Editing a minibinder against a pentapeptide repeat protein

The target, a pentapeptide repeat-containing protein from Enterobacterales: MITIKFKTNEIREFNLDSLDRVNFDEEQLHAAIFDGLSLYKASFIKTNLRSAELSRCYLNKAVFIEALLMNAYLKYSVLTNSDFSSSRLSGACFFKADMRNANLSQADVFGVEFNGADLRGANFCGVERIDSASFDKALYDKKTIWPENFSVDLKGLILVC

The starting binder, 76 residues long: QFDFIELLRNAEKLKDMSLDGLKKLLKKARKLFEELEDIQDNSENMTKEQQMEIIKQIKQVQKVIDKISEQIRKKQ

Backbone model:
């Protein structure tokens, strides 16, 4: 039995031994608190995760395709090989998250904080409103894909060879 | 109307508040948080500066809610 609290004081119980590989597609998880949990390969396709707390989570290979992640916190989380394609991330925070090889293609990143994140191999192809996002001290490499006309030199990004 | 500035003023005084006062403040802060989320969702006609300000206010309210919740926990 796993219990998830919400910032609204709501509680939901799941008759599961683990949230690894859980299917949360299209669920309503607004302001849910997952901090510190393992969610390896969990699916959040089209899930409402507005203002959710996902900090310090193990989210390797988790799927957030078309998820609503406005104002969500994912600080310090392991997000390697995760898929955020076509998600709405406005105001989300990835401070010091490990996002190596994450797919962010076609996502809306307005006002997103990537400061200190590891973005090596991440895919930002076609992301919307990337000029408003912050990248101070985030890491990238030659495999990182940036949208057309994005200038990495002005963002405080650190190239890792 | 309880607003962002009033919340910040109260946030400086949390340690001096009664448990009942903290619970009432928490309820007001959560209401403000949801109102700001609604404004963000309907911000398409706002300037980029206004949209960024709404995001900043949401982040600050989230931090205050966390502080209020911590103080409630300490007093229970």
């Amino acid at each position: 039995m796993i219990t998830i609290k919400f910032k609204t004081n709501e509680i939901r119980e799941f008759n599961l031994d683990s949230l690894d590989r859980v299917n949360f597609d299209e669920e309503q998880l607004h302001a849910a608190i997952f901090d510190g949990l393992s969610l390896y390969k969990a699916s959040f396709i089209k899930t409402n995760l507005r203002s959710a707390e996902l900090s310090r989570c193990y989210l390797n290979k988790a799927v957030f395709i078309e998820a609503l992640l406005m104002n969500a916190y994912l600080k310090y989380s392991v997000l390697t090989n995760s898929d955020f394609s076509s998600s709405r991330l406005s105001g989300a925070c990835f401070f010091k998250a490990d996002m190596r090889n994450a797919n962010l293609s076609q996502a809306d990143v307005f006002g997103v904080e990537f400061n200190g994140a590891d973005l090596r191999g991440a895919n930002f192809c076609g992301v919307e409103r990337i000029d408003s996002a912050s990248f101070d001290k985030a890491l990238y490499d030659k495999k990182t894909i940036w949208p057309e006309n994005f200038s990495v030199d002005l963002k405080g990004l650190i190239l890792v060879c | 109307q309880f607003d962002f500035i009033e919340l910040l003023r109260n946030a400086e005084k949390l340690k001096d508040m009664s448990l009942d006062g903290l619970k009432k403040l928490l309820k007001k802060a959560r209401k403000l948080f949801e109102e700001l989320e609604d404004i963000q969702d309907n911000s398409e006609n706002m300037t980029k500066e206004q949209q960024m300000e709404i995001i900043k206010q949401i982040k600050q309210v989230q931090k205050v809610i966390d502080k209020i919740s911590e103080q409630i926990r300490k007093k229970q």

The site consists mostly of target loops. Binder helix 2 runs past target K7, N9, H30, R50, S51 and N71, making largely polar contacts, while helix 3 lies against target N71, Y73, G91 and F110. All structures and binding outcomes here are computed, and none has been tested by experiment. Each variant is compared with the parent sequence, the best design up to that point.

True or false: M52I+Q62E, both in helix 3, would boost affinity for the target. Prediction: false; affinity stays level. Isoleucine keeps methionine's contact with target F110 but loses the one with G111. Glutamate stays against target Y73, adding a hydrogen bond to it and a salt bridge to K7. The changes may offset each other, or both may matter little. The parent sequence stays.

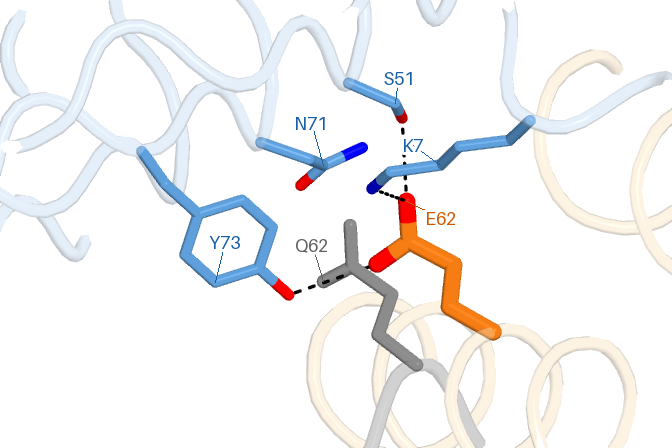
Q62E near target K7, S51, N71 and Y73, with the old side chain gray, the new one orange and target residues blue. The close-ups each come from a single predicted structure, whose polar contacts are dashed; the text counts only contacts that most of the models share.

Does I55T+I58L, in helix 3, make the binder bind better? Prediction: no, it binds worse. In the parent sequence, I55 rests on target G91 and F110, and I58 on target N71; the variant has no reliable placement. Threonine is smaller and more polar, which plausibly suits a greasy contact poorly, though leucine's different branching could also contribute. Both edits are dropped.

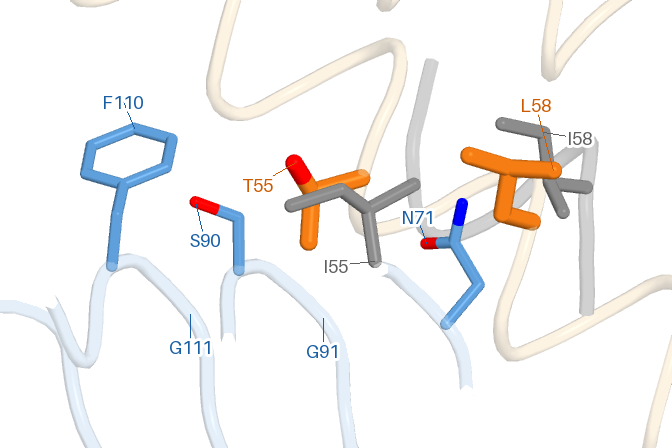
I55T and I58L near target N71, G91 and F110.

What is the net effect of K59E, in helix 3? Prediction: a net loss in binding. Lysine donates a hydrogen bond to the backbone of target G91, whereas glutamate only grazes target Y73. A carboxylate cannot donate to a backbone carbonyl, so the missing bond is a likely cause, along with the reversed charge. K59 stays.

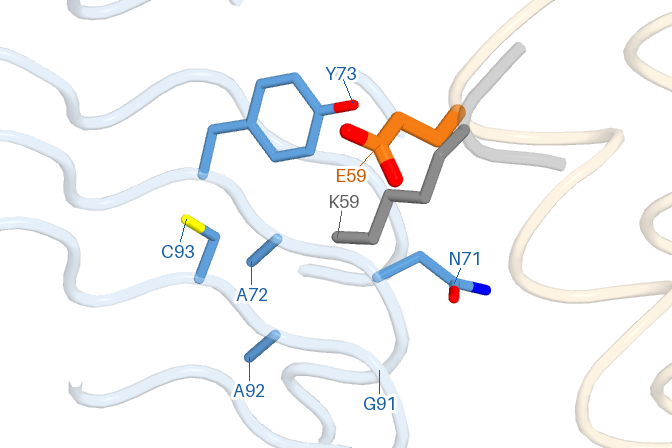
K59E near target Y73, G91 and A92.

True or false: Q40H+Q62H, in helices 2 and 3, would raise affinity. Prediction: false; affinity falls sharply. Q40 hydrogen-bonds to target N71 and Q62 leans on target Y73, but with both replaced the binding geometry becomes uncertain. A rigid imidazole may not reach where a flexible glutamine does, although the pair cannot show which position objects. Neither edit is kept.

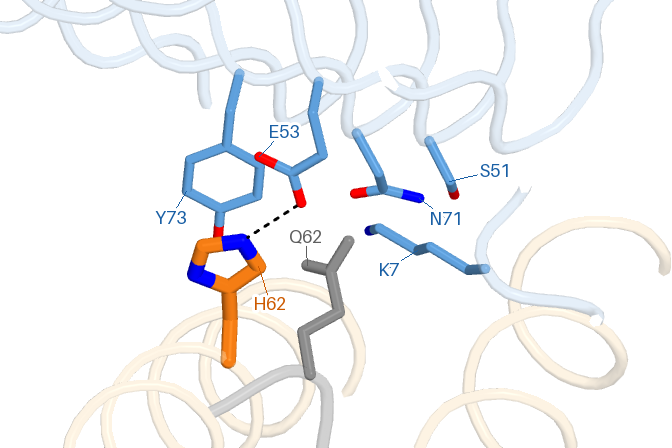
Q62H near target K7, S51 and Y73.

Does E37L+K59F, in helices 2 and 3, improve binding? Prediction: no, the binder binds far worse. E37 hydrogen-bonds to target H30 and S51, and K59 to the backbone of target G91. Neither hydrophobic replacement can make those bonds, and no dependable complex emerges. Losing polar anchors on both helices at once is a plausible explanation. The parent sequence stands.

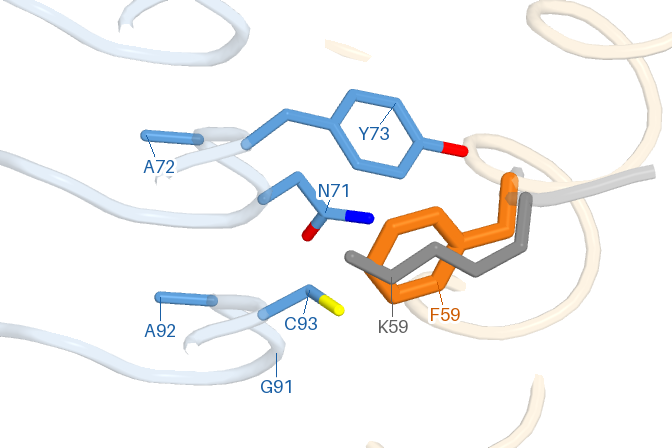
K59F near target Y73, G91 and C93.

What is the net effect of Q40I+I55V, in helices 2 and 3? Prediction: a large net loss in binding. Isoleucine lacks the amide that bonds Q40 to target N71, and valine shortens the side chain covering target G91 and F110. The variant cannot be placed with confidence. Both positions have featured in earlier losses, but always with a second edit, so their shares remain unclear. Both edits are discarded.

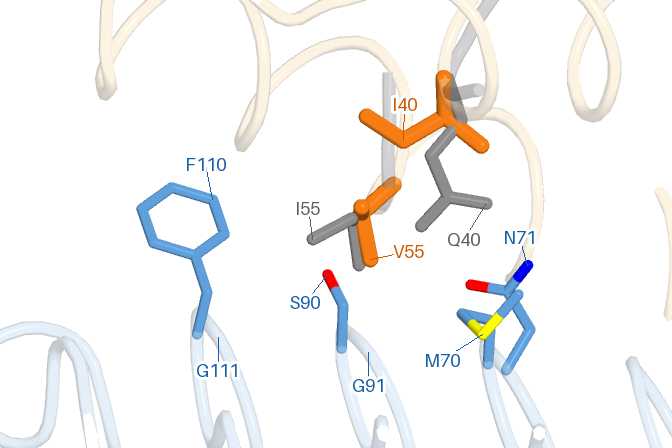
I55V and Q40I near target N71, G91 and F110, with the variant laid onto the earlier design's pose.

True or false: N45K+M46L, in the loop between helices 2 and 3, would strengthen binding. Prediction: false; affinity is about unchanged. Neither position has a lasting contact with the target, before or after, so the added charge and the hydrophobic swap probably have little to act on. The parent sequence is retained.

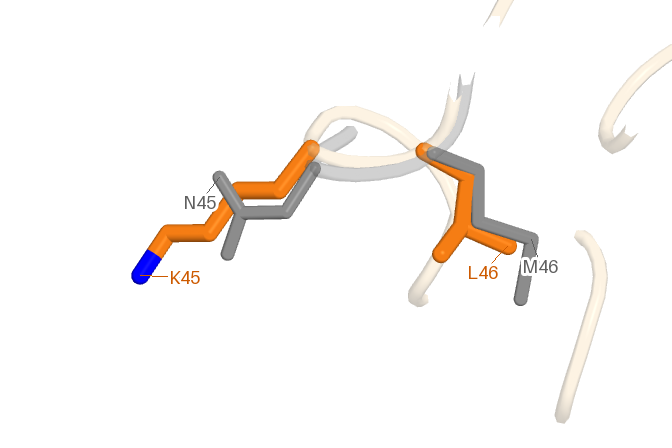
N45K and M46L, with no target residue close enough to be drawn.

Does M52L+I54V, in helix 3, make the binder bind better? Prediction: yes, binding goes up. Leucine keeps the contact with target F110 and gives up G111, while position 54 stays clear of the target. Farther along the helix, binder D66 gains a salt bridge to target K7. Leucine is helix-friendly and less flexible than methionine, which may help the helix settle, but neither edit is tested alone. This variant becomes the parent sequence.

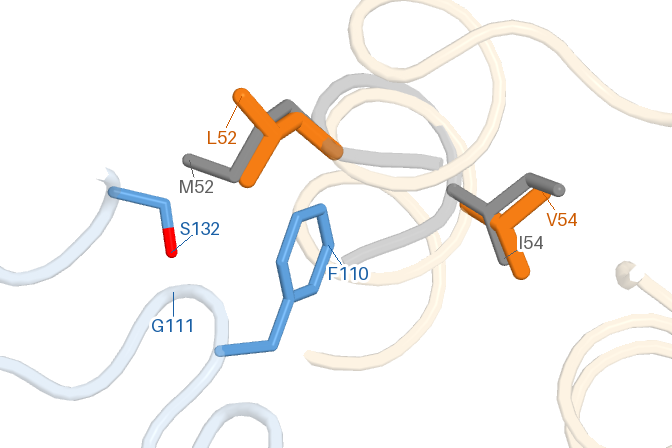
M52L and I54V with target F110, G111 and S132.

What is the net effect of K48M, in helix 3? Prediction: essentially no net effect on binding. Lysine and methionine both lie against target F110 and S132. The contact probably depends on a long aliphatic chain, which both supply, more than on charge. K48 remains.

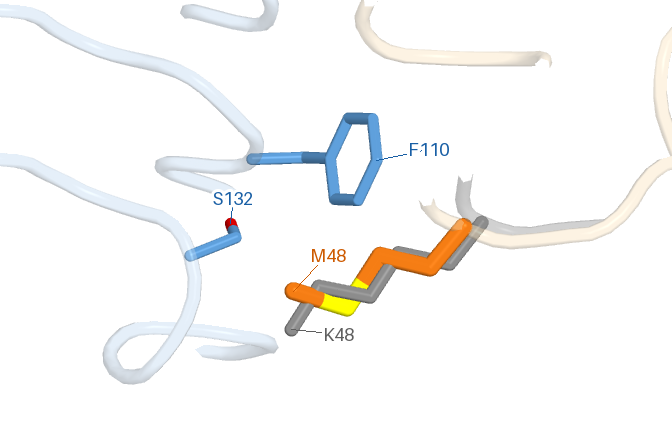
K48M near target F110 and S132.

True or false: R30N+L52K, in helices 2 and 3, would boost affinity. Prediction: false; affinity goes down. Arginine touches target T8 and N9 and hydrogen-bonds to N9 and the K7 backbone; asparagine keeps only the T8 contact. Lysine still meets target F110, but brings a charge to an aromatic surface. Binder I65 gains contact with target K7. Either new polar side chain could be a poor match for its spot, and both are dropped.

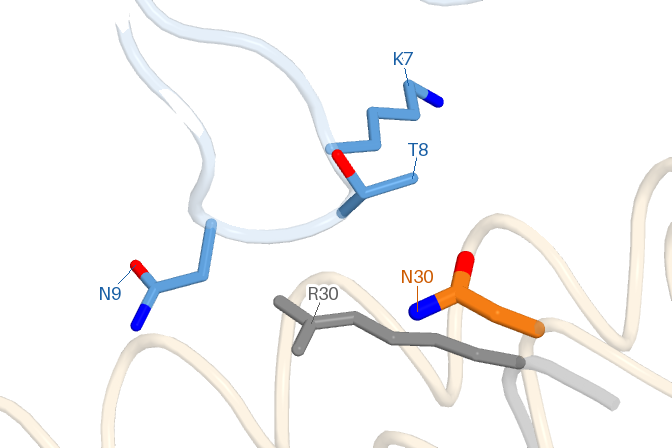
R30N near target K7, T8 and N9.

Does L52W, in helix 3, improve binding? Prediction: no, the binder binds much worse. Leucine sits against target F110, whereas the tryptophan variant finds no convincing arrangement on the target. Methionine, isoleucine and lysine all maintain that contact, so the bulky indole is probably too large for the space. L52 stays.

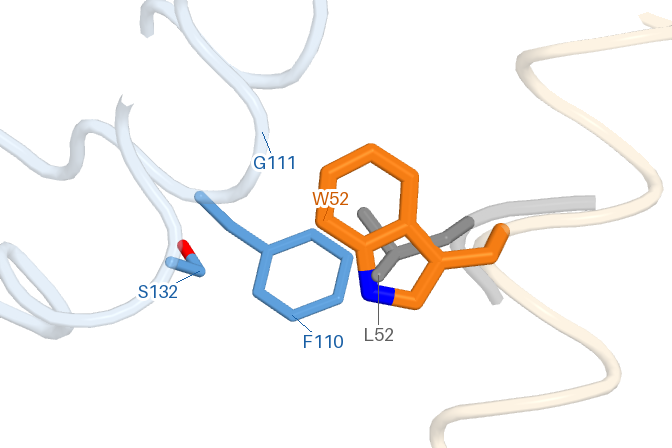
L52W near target F110, G111 and S132.

What is the net effect of R30I, in helix 2? Prediction: a large net gain in binding. Isoleucine gives up arginine's hydrogen bonds to target N9 and the K7 backbone and simply rests on T8, while binder F33 gains contact with target A31. Those bonds are evidently dispensable, so their loss alone is unlikely to explain the R30N+L52K result. A compact hydrophobic group may suit T8's methyl and let the helix seat better, and it removes a positive charge near K7. R30I joins the parent sequence.

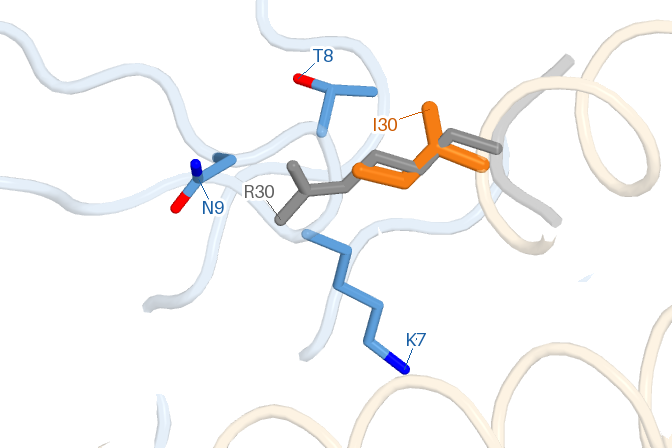
R30I near target K7, T8 and N9.

True or false: I58D, in helix 3, would raise affinity. Prediction: false; affinity drops. Aspartate trades isoleucine's close fit against target N71 for a hydrogen bond to it. Binder Q62 gains a bond to target K7 but loses one to the S51 backbone, and binder D66 loses its salt bridge to K7. The new bonds apparently do not repay these losses and the cost of partly shielding a charge from water. I58 stays.

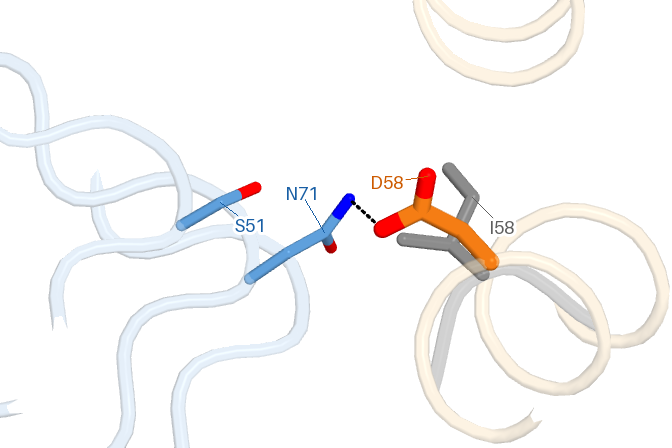
I58D near target S51 and N71.

Does F33H+E37D, in helix 2, make the binder bind better? Prediction: no, it binds worse. Histidine replaces phenylalanine's contacts with target A31 and S51 by a hydrogen bond to S51. Aspartate forms a salt bridge with target R50 but loses glutamate's hydrogen bonds to H30 and S51 and the backbone-mediated one with R50. Binder Q62 also rearranges its bonds, to target S51 and Y73. Reduced hydrophobic cover and shorter reach could each contribute. Neither edit is carried forward.

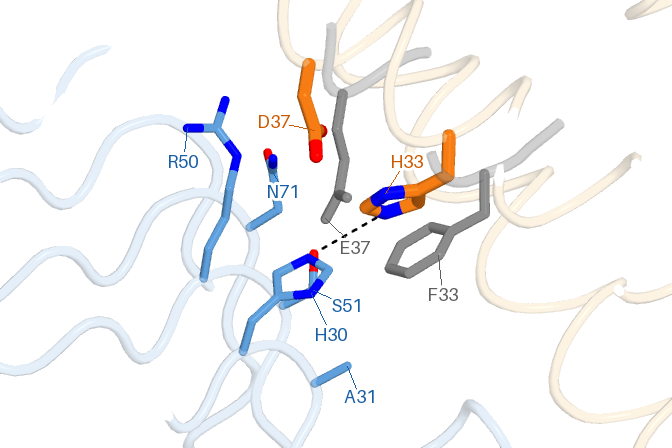
E37D and F33H near target H30, A31, R50 and S51.

What is the net effect of Q62L+D66E, in helix 3? Prediction: no appreciable effect on binding. Leucine gives up glutamine's contact with target Y73 and its hydrogen bonds at S51 and N71, and just brushes K7 and S51. Glutamate loses D66's salt bridge to target K7, but also its unfavorable closeness to target E53. Binder F33 shifts from target A31 to H30. Gains and losses may cancel, and the parent sequence stays.

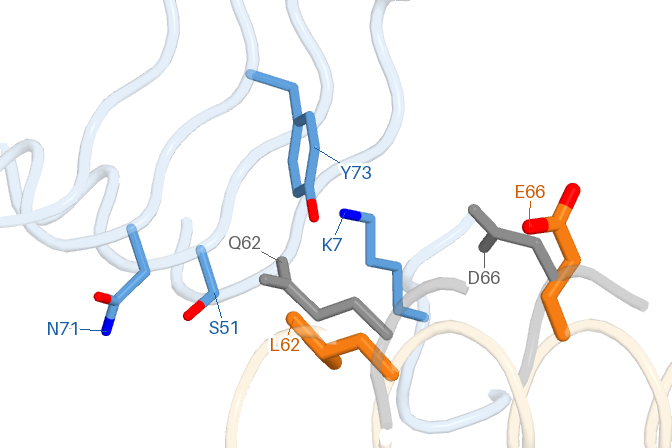
Q62L and D66E with target K7, S51, N71 and Y73.

True or false: E37D+D41Q, in helix 2, would boost affinity. Prediction: false; affinity falls steeply. In the parent sequence, E37 engages target H30, R50 and S51, and D41 forms a salt bridge with R50. With one acid shortened and the other neutralized, the binder's position is no longer well defined. This suggests that the acidic pair anchors helix 2, though neither edit is isolated. Both are dropped.

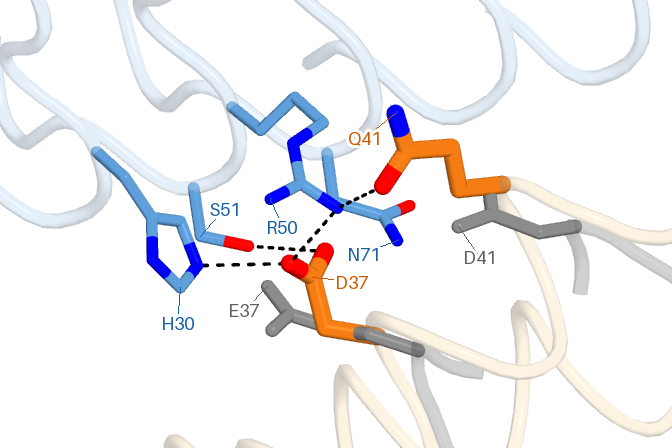
E37D and D41Q near target H30, R50 and S51.

Does E6D+Q62L, in helices 1 and 3, improve binding? Prediction: yes, binding goes up. Position 6 makes no steady contact with the target in either form. Leucine again sheds glutamine's hydrogen bonds, only skimming target K7, S51 and Y73, while binder F33 gains contact with target H30. Unlike Q62L+D66E, this variant retains D66 and its salt bridge to target K7, which may matter. The contacts do not clearly explain the gain or assign it to either edit. Both enter the parent sequence.

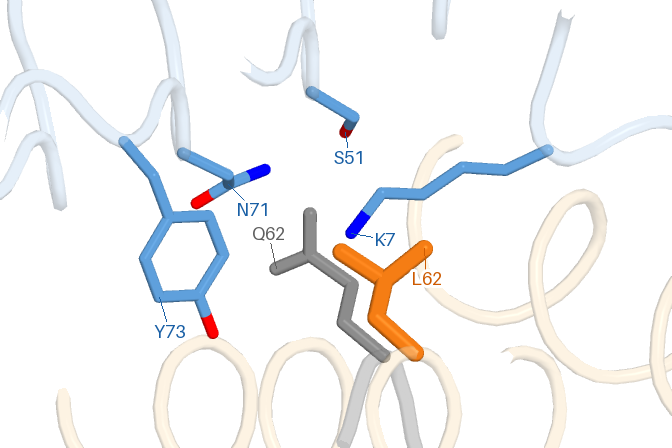
Q62L near target K7, S51, N71 and Y73.

What is the net effect of L26F, in helix 2? Prediction: little or no effect on binding. Phenylalanine keeps leucine's contact with target N9 and extends to T8. Binder L62 gains contact with target K7, but binder I65 loses it, and binder F33 lets go of target A31. The larger ring seems to redistribute contact without improving the fit. L26 stays.

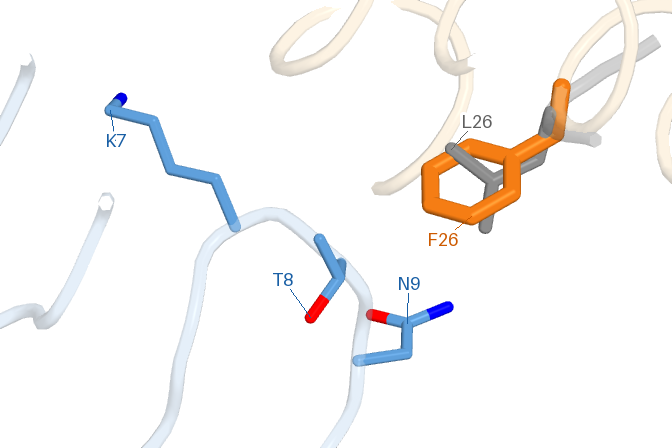
L26F near target K7, T8 and N9.

The best design overall is E6D+R30I+M52L+I54V+Q62L, with a confidently modelled interface and far better predicted binding than the start.

Its sequence: QFDFIDLLRNAEKLKDMSLDGLKKLLKKAIKLFEELEDIQDNSENMTKEQQLEVIKQIKQVLKVIDKISEQIRKKQ

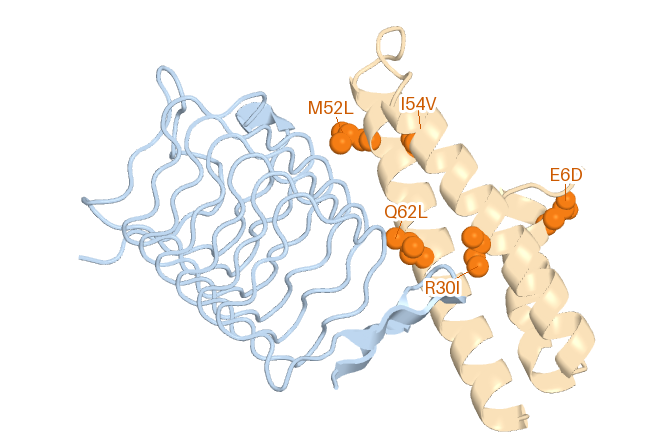
The whole final complex, with the target pale blue, the binder pale orange and the side chains that differ from the start as orange spheres.

On helix 2, the predictions favor a hydrophobic stretch followed by a polar one. Binder I30 against target T8 is the clearest single improvement, flanked by L26 at target N9 and F33 at target H30, A31 and S51. Next come binder E37, long enough to reach target H30, R50 and S51, Q40 bonding to R50 and N71, and D41 pairing with R50. Every variant altering these polar residues has weaker predicted binding, although each carries a second edit.

On helix 3, the predictions favor medium-sized aliphatic side chains: binder L52 and I55 around target F110, alongside K48 and Q51, and I58 against target N71. Binder K59 supplies a donor for the target G91 backbone, and I65 and D66 meet target K7. Positions 26, 48 and 62 tolerate some variety, as do loop positions 45 and 46. The predictions argue against tryptophan at 52, acids at 58 or 59 and, less certainly, smaller residues at 55. They also give little reason to add hydrogen bonds at the expense of a good hydrophobic fit.